# Reviewing nanobody mutations against a DUF3572 protein

The target, a DUF3572 domain-containing protein from Hyphomicrobiaceae: MSRLKPERITSDNAEAIALEALGFLADDPQRLSRFLSLTGMEPVHLRATAKTREFQDAVLEYMLGDESLLLMFCQDAGIDPMAIASAHALLNGNR

The starting nanobody: QVQLQESGGGLVQAGGSLRLSCAASGNPSGLNFMGWYRQAPGKEREFVAAITSEESTVYADSVKGRFTISRDNAKNTVYLQMNSLKPEDTAVYYCASILTHYWGQGTQVTVSS

The two are predicted to dock like this:
């Protein structure tokens, strides 16, 4: 029986998804404020850290921990929910 | 660990309806964010619909208004009601536990013109 191939995620794809998720958070002041409060990130440091793997992992981990937020992001961005989970796994060191 | 079993596929004429079921067994924690995917011959798997543990839903644009995902948590079962079926809906349909990457074996849906 043929197995369905998993979605292929690269470092570039994972970064793009994480940055799009950050943009989604930033579109709503309450969403952004909650993210910053829960992660301890100061707004002034966002641009300096946005390209780091650690920050991108934190953004996706935050999204994946809230089903309602994740669902809204998927709907807004037209992104396959499985691709978001795969991107997080890649950034988290392929655990 | 979670085991997923799809059922309800078959052959139907265009414009018809089918209801797919996905029964889950094993650890209930794998039933939180559930979805349906499909793969037509020679094509990549594509997202169809997903549902949260609190029954919020999201749909691919190609199925909005025609397909409805639902769940019965008492039975650990997720459903996909497919109405107004079109030949392009022909595919193997897979149930998935999205956050933990468990997959069923799939059920064939064939829509004849």
């Amino acid at each position: 029986m043929s197995r369905l191939k998993p979605e292929r995620i690269t470092s570039d794809n994972a970064e793009a998804i994480a940055l799009e998720a950050l943009g989604f958070l930033a579109d709503d002041p309450q969403r952004l404020s909650r993210f910053l409060s829960l992660t301890g990130m100061e707004p002034v440091h966002l641009r300096a850290t946005a390209k780091t793997r650690e920050f991108q992992d934190a953004v996706l981990e935050y999204m994946l921990g809230d089903e309602s937020l994740l669902l809204m992001f998927c709907q807004d961005a037209g992104i396959d929910p499985m691709a978001i989970a795969s991107a997080h796994a890649l950034l988290n060191g392929n655990r | 660990q979670v085991q997923l079993q799809e059922s309800g596929g078959g052959l139907v004429q265009a414009g018809g309806s089918l209801r797919l079921s996905c029964a889950a067994s094993g650890n209930p924690s794998g039933l939180n964010f559930m979805g349906w995917y499909r793969q037509a011959p020679g094509k990549e798997r594509e997202f169809v619909a997903a549902i949260t543990s609190e029954e919020s839903t999201v749909y691919a644009d190609s199925v909005k208004g025609r397909f409805t995902i639902s769940r019965d948590n008492a039975k650990n079962t997720v459903y996909l009601q497919m109405n107004s079926l079109k030949p392009e809906d022909t595919a193997v349909y897979y149930c998935a536990s999205i956050l933990t990457h468990y997959w069923g074996q799939g059920t064939q849906v064939t829509v004849s013109s």

The site was largely helical. The binder's CDR1 and CDR2 loops met target Glu67, Leu70, Leu71, Gln75 and Pro81, while its framework and CDR3 covered target Asp80, Pro81 and Met82.

All structures and binding outcomes were computed, not measured. Numbering is sequential along each chain and follows no antibody scheme. Residues cited in the sixties through eighties are the target's; the rest are the binder's unless marked. Each design was built on the reference, the best design up to that point.

## Asparagine 32 to arginine, threonine 57 to valine

Asn32 in CDR1 grazed Glu67, and Thr57 in CDR2 grazed Leu71 and Gln75. The design was predicted to associate about as readily as the reference, which stayed. Arg32 formed a salt bridge with Glu67 and Val57's backbone hydrogen-bonded to Gln75, without evident net benefit.

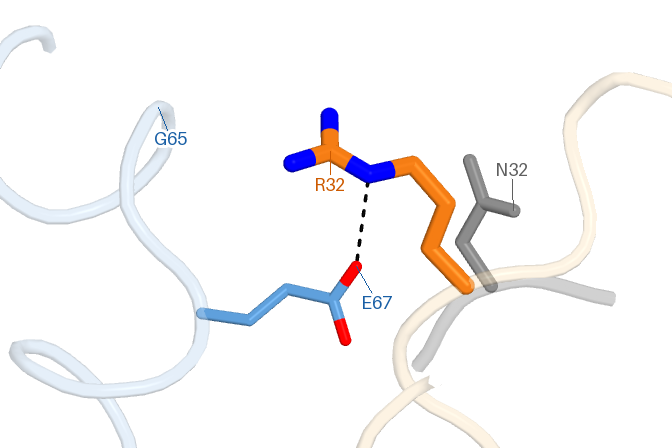
Asparagine 32 to arginine near Gly65 and Glu67, with the old side chain gray, the new orange and target residues blue. Each close-up shows one of several predicted models, with close polar atoms joined by dashes; the description keeps to bonds found in a majority of the models.

## Serine 56 to tryptophan, threonine 57 to tyrosine

Both CDR2 residues brushed Leu71, and Thr57 also brushed Gln75. The predicted effect on binding was a large reduction. No reliable pose emerged, so contacts could not explain it.

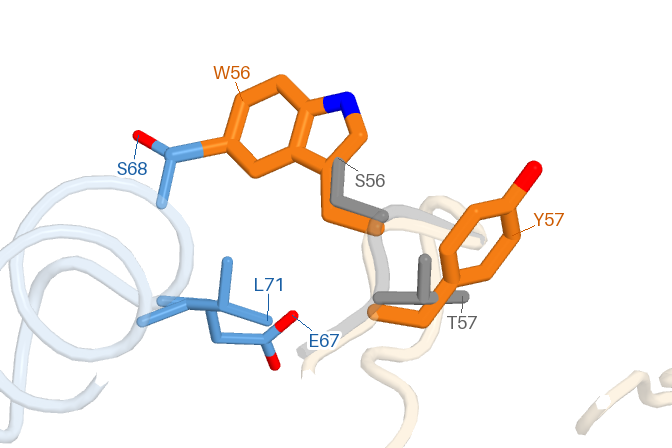
Serine 56 to tryptophan and threonine 57 to tyrosine, near Glu67, Ser68 and Leu71.

## Serine 53 to arginine, serine 56 to threonine

In CDR2, Ser53 hydrogen-bonded to Glu67 through backbone and side chain, while Ser56 skimmed Leu71. The pair left a much weaker predicted binder. Its placement was uncertain, and neither mutation could be singled out.

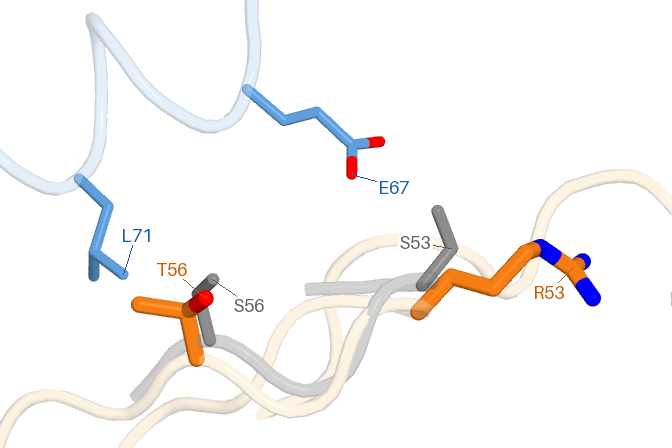
Serine 53 to arginine and serine 56 to threonine, near Glu67 and Leu71.

## Phenylalanine 33 to serine, serine 53 to threonine

Phe33 in CDR1 rested against Leu70 and Pro81, and Ser53 held Glu67. Modelled association was about level with the reference. Thr53 kept both hydrogen bonds and Ser33 also bonded to Glu67, perhaps offsetting the lost aromatic packing.

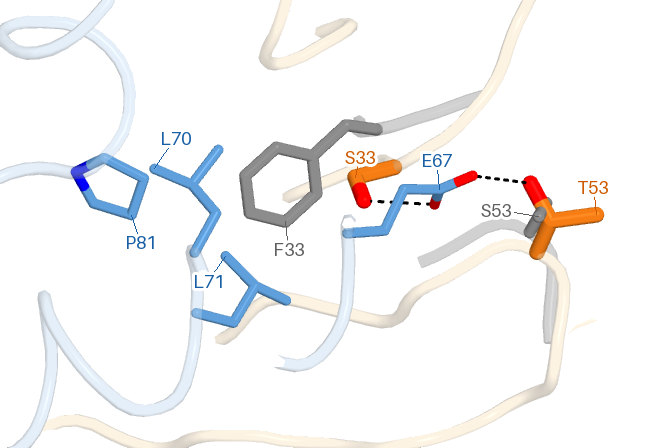
Phenylalanine 33 to serine and serine 53 to threonine, near Glu67, Leu70 and Pro81.

## Phenylalanine 33 to leucine, serine 53 to alanine

These mutations replaced the same ring on Leu70 and Pro81 and the same partner of Glu67. Their computed effect was roughly neutral. Leu33 lay against Leu71 and Ala53 only grazed Glu67, suggesting that Ser53's hydrogen bonds were dispensable here.

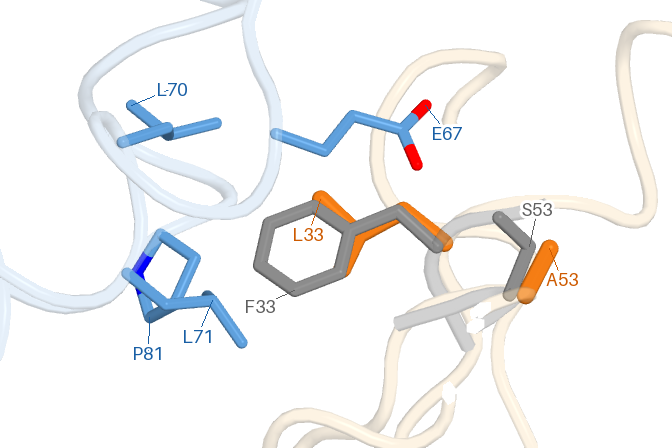
Phenylalanine 33 to leucine and serine 53 to alanine, near Glu67, Leu70 and Leu71.

## Valine 58 to methionine

Val58 in CDR2 sat against Leu71 and Gln75. The mutation gave a stronger predicted binder, which became the reference. Met58 kept those contacts and added Cys74 and Pro81, so its longer, flexible side chain probably filled this largely nonpolar patch better.

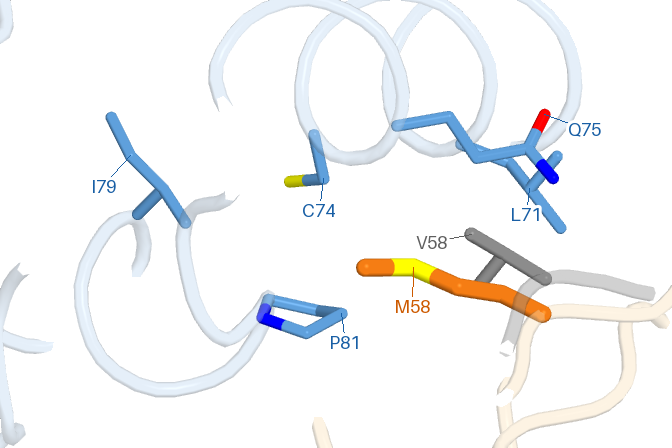
Valine 58 to methionine, among Leu71, Cys74, Gln75 and Pro81.

## Phenylalanine 33 to tyrosine, threonine 52 to glutamine

Phe33 now touched Glu67, Leu70, Leu71 and Pro81; Thr52 in CDR2 touched Glu67 and Leu71. The design was predicted to associate more readily and became the reference. Tyr33 hydrogen-bonded to Gly65's backbone while staying on both leucines. Gln52 made only glancing contacts and Ser53 lost its bonds to Glu67, making the new hydroxyl the likelier contributor, though it was not isolated here.

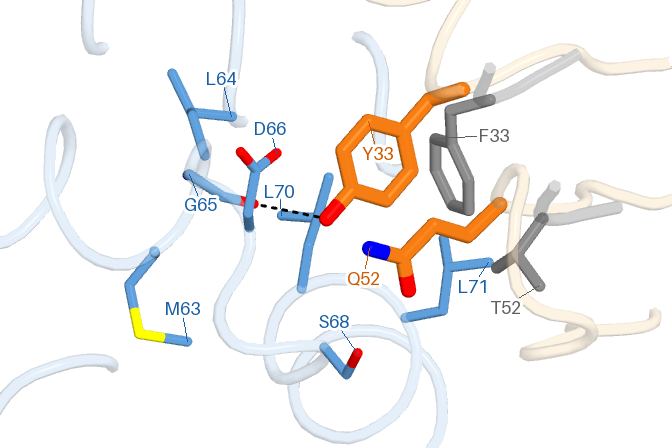
Phenylalanine 33 to tyrosine and threonine 52 to glutamine, near Gly65, Leu70 and Leu71.

## Methionine 58 to phenylalanine, isoleucine 98 to serine

Met58 contacted Cys74, Gln75 and Pro81, and Ile98 in CDR3 covered Pro81 and Met82. Predicted binding fell sharply. No dependable pose resulted; a rigid ring at 58 or lost nonpolar bulk at 98 might have been responsible.

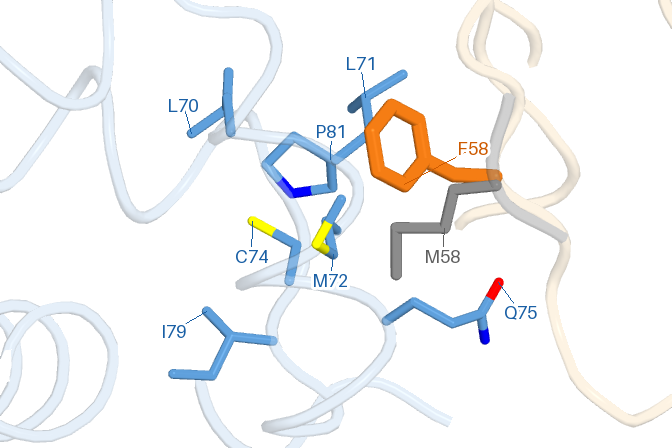
Methionine 58 to phenylalanine, laid onto the reference pose near Cys74, Gln75 and Pro81.

## Asparagine 32 to phenylalanine, leucine 99 to phenylalanine

Asn32 brushed Asp66, and Leu99 in CDR3 brushed Leu64 and Ala85. The result was a weaker predicted binder. Phe99 settled against Leu64, Leu70, Ile84 and Ala85, but Phe32 found no steady partner and His101 left Met82. Those costs may have outweighed the added packing.

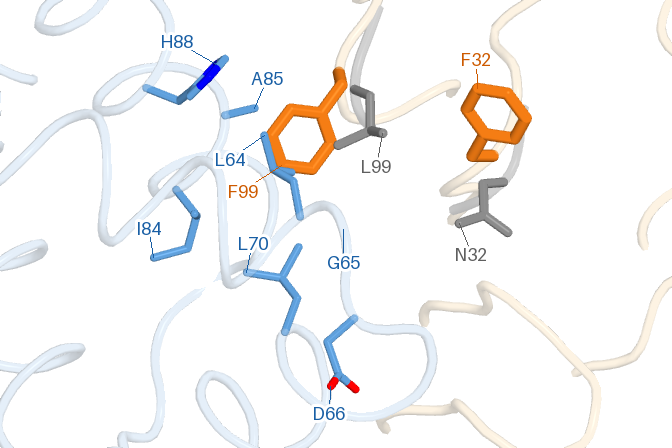
Asparagine 32 and leucine 99 to phenylalanine, near Leu64, Asp66 and Ala85.

## Asparagine 32 to arginine, glutamine 52 to serine

Both residues grazed Asp66, and Gln52 also skimmed Gly65, Ser68 and Leu71. This design was expected to associate more readily and became the reference. Arg32 made a salt bridge with Glu67 and hydrogen-bonded to Gly65's backbone, while Ser52 and Ser53 both bonded to Glu67. Surrounding that carboxylate with donors probably helped. Since Arg32 had brought no gain alongside Val57, any benefit from it may have depended on its neighbors.

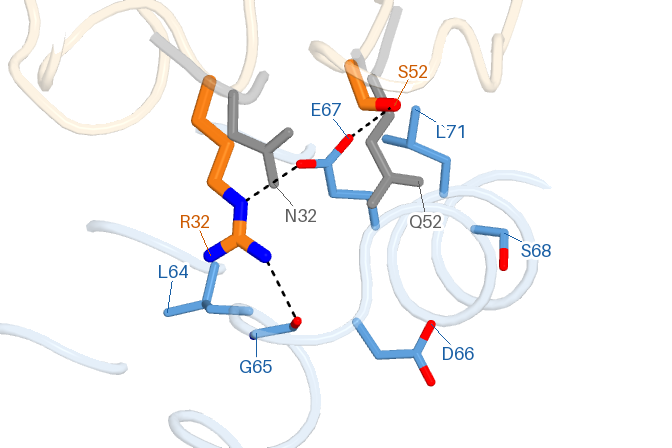
Asparagine 32 to arginine and glutamine 52 to serine, near Gly65, Asp66 and Glu67.

## Serine 97 to threonine, isoleucine 98 to arginine

In CDR3, Ser97 just reached Met82, and Ile98 lay over Pro81 and Met82. The computed effect was a large reduction in binding. No trustworthy pose emerged, though a charge would plausibly suit that nonpolar surface poorly.

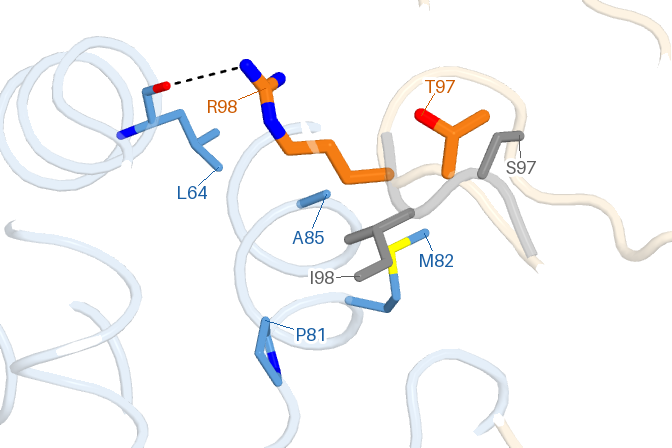
Serine 97 to threonine and isoleucine 98 to arginine, near Pro81 and Met82.

## Glutamate 54 to serine

Glu54 in CDR2 bonded to Glu67 through its backbone, bringing like charges close. The mutation left an about equally good predicted binder and was not kept. Ser54 removed that charge and added a side-chain bond to Glu67, so the repulsion had probably cost little.

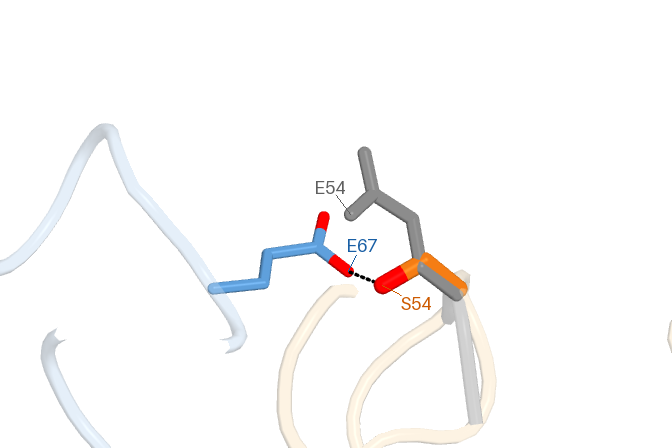
Glutamate 54 to serine, beside Glu67.

## Tyrosine 33 to phenylalanine

In this reference, Tyr33 hydrogen-bonded to Leu64's backbone and leaned on Glu67, Leu70 and Leu71. The design was predicted to associate far less readily. Phe33 touched Leu70, Leu71 and Pro81, but the backbone bond vanished, as did bonds from Ser52 and Glu54 to Glu67. This single mutation isolated the hydroxyl, which apparently also steadied the neighboring network.

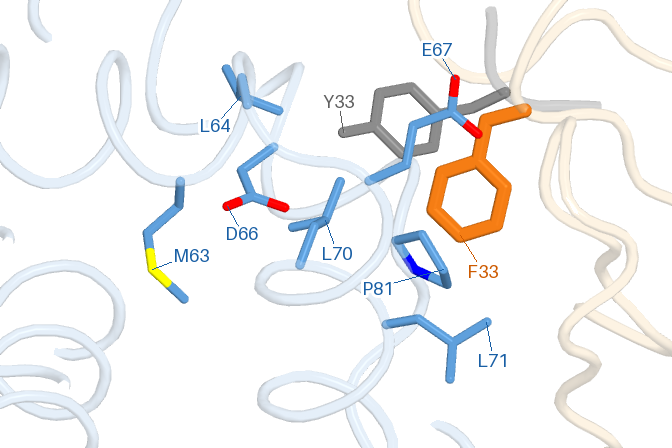
Tyrosine 33 to phenylalanine, near Leu64, Glu67, Leu70 and Leu71.

## Arginine 32 to asparagine, serine 53 to arginine

Arg32 engaged Gly65 and Glu67, and Ser53 bonded to Glu67. The modelled effect on binding was a reduction. Both replacements merely grazed Glu67, suggesting that a nearby positive charge was no substitute for well-placed bonds.

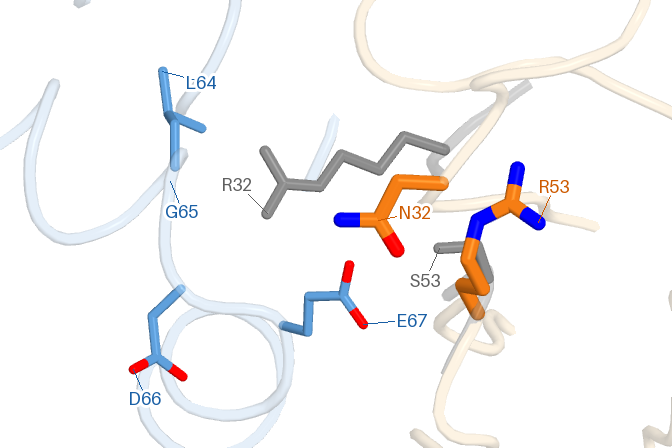
Arginine 32 to asparagine and serine 53 to arginine, near Gly65 and Glu67.

## Serine 53 to tyrosine, serine 56 to phenylalanine

Ser53 bonded to Glu67, and Ser56 rested on Ser68. The pair left a comparable predicted binder, and the reference stayed. Tyr53 kept the backbone bond and Phe56 touched Glu67 and Ser68, so there seemed to be room for these rings.

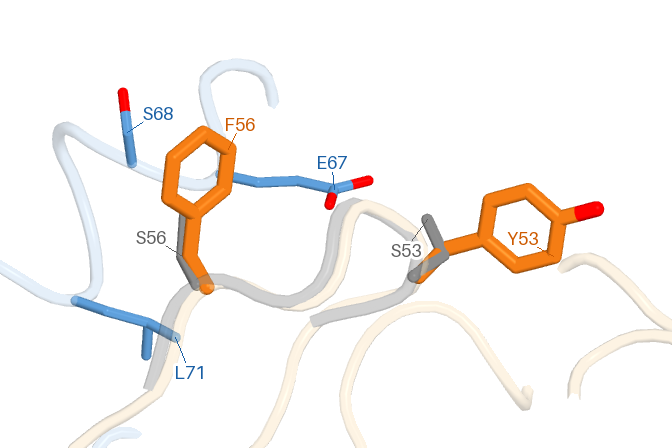
Serine 53 to tyrosine and serine 56 to phenylalanine, near Glu67 and Ser68.

## Tyrosine 33 to tryptophan, serine 56 to alanine

Tyr33 bonded to Leu64's backbone, and Ser56 touched Ser68. The design was predicted to associate far less readily. Trp33 kept the packing against Glu67, Leu70 and Leu71 but lacked that bond, while Ala56 only brushed Leu71. The missing tyrosine hydroxyl was again a likely cause, though Ala56 may have contributed.

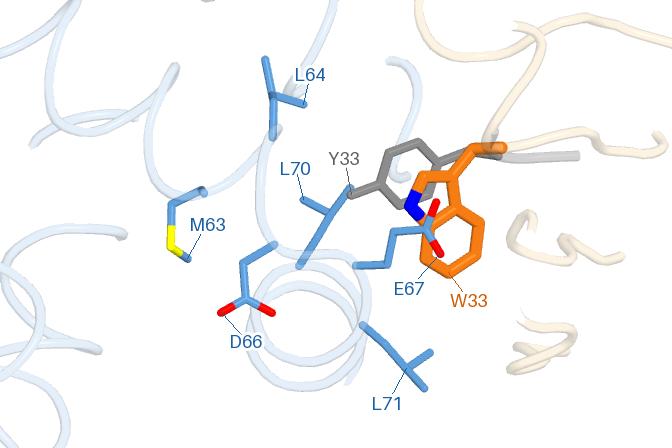
Tyrosine 33 to tryptophan, near Leu64, Glu67, Leu70 and Leu71.

## The mutations carried forward

The best design combined asparagine 32 to arginine, phenylalanine 33 to tyrosine, threonine 52 to serine and valine 58 to methionine. It had a confidently modelled interface and was predicted to bind far better than the start.

Its sequence: QVQLQESGGGLVQAGGSLRLSCAASGNPSGLRYMGWYRQAPGKEREFVAAISSEESTMYADSVKGRFTISRDNAKNTVYLQMNSLKPEDTAVYYCASILTHYWGQGTQVTVSS

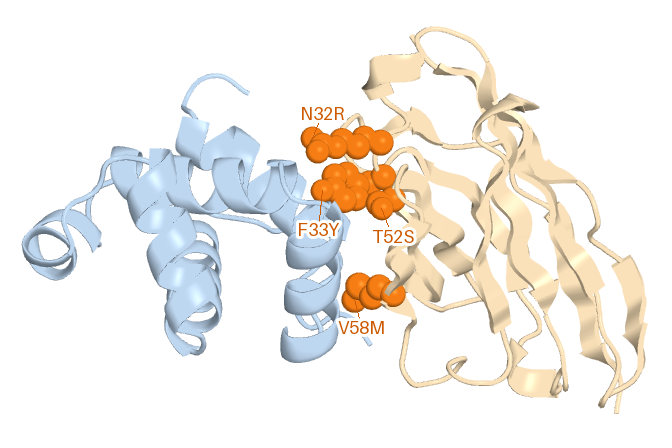
The final complex, with the target pale blue, the binder pale orange and mutated side chains as orange spheres.

The predictions most clearly favored tyrosine at binder position 33, with its ring on Leu70 and Leu71 and its hydroxyl reaching the target backbone, and flexible, nonpolar methionine at 58. They also favored Arg32 together with a small hydrogen-bond donor at 52, around Glu67. Tyr37, Phe47, Ile98, His101 and Trp103 covered the target from Asp80 to Met82, although only Ile98 among them was varied.

Positions 53, 54 and 56 accepted several substitutions without predicted gain. The predictions argued against removing Tyr33's hydroxyl and, less certainly because the mutations came in pairs, against polar or charged residues at 98, arginine at 53, phenylalanine at 58, and paired aromatics at 56 and 57 or at 32 and 99.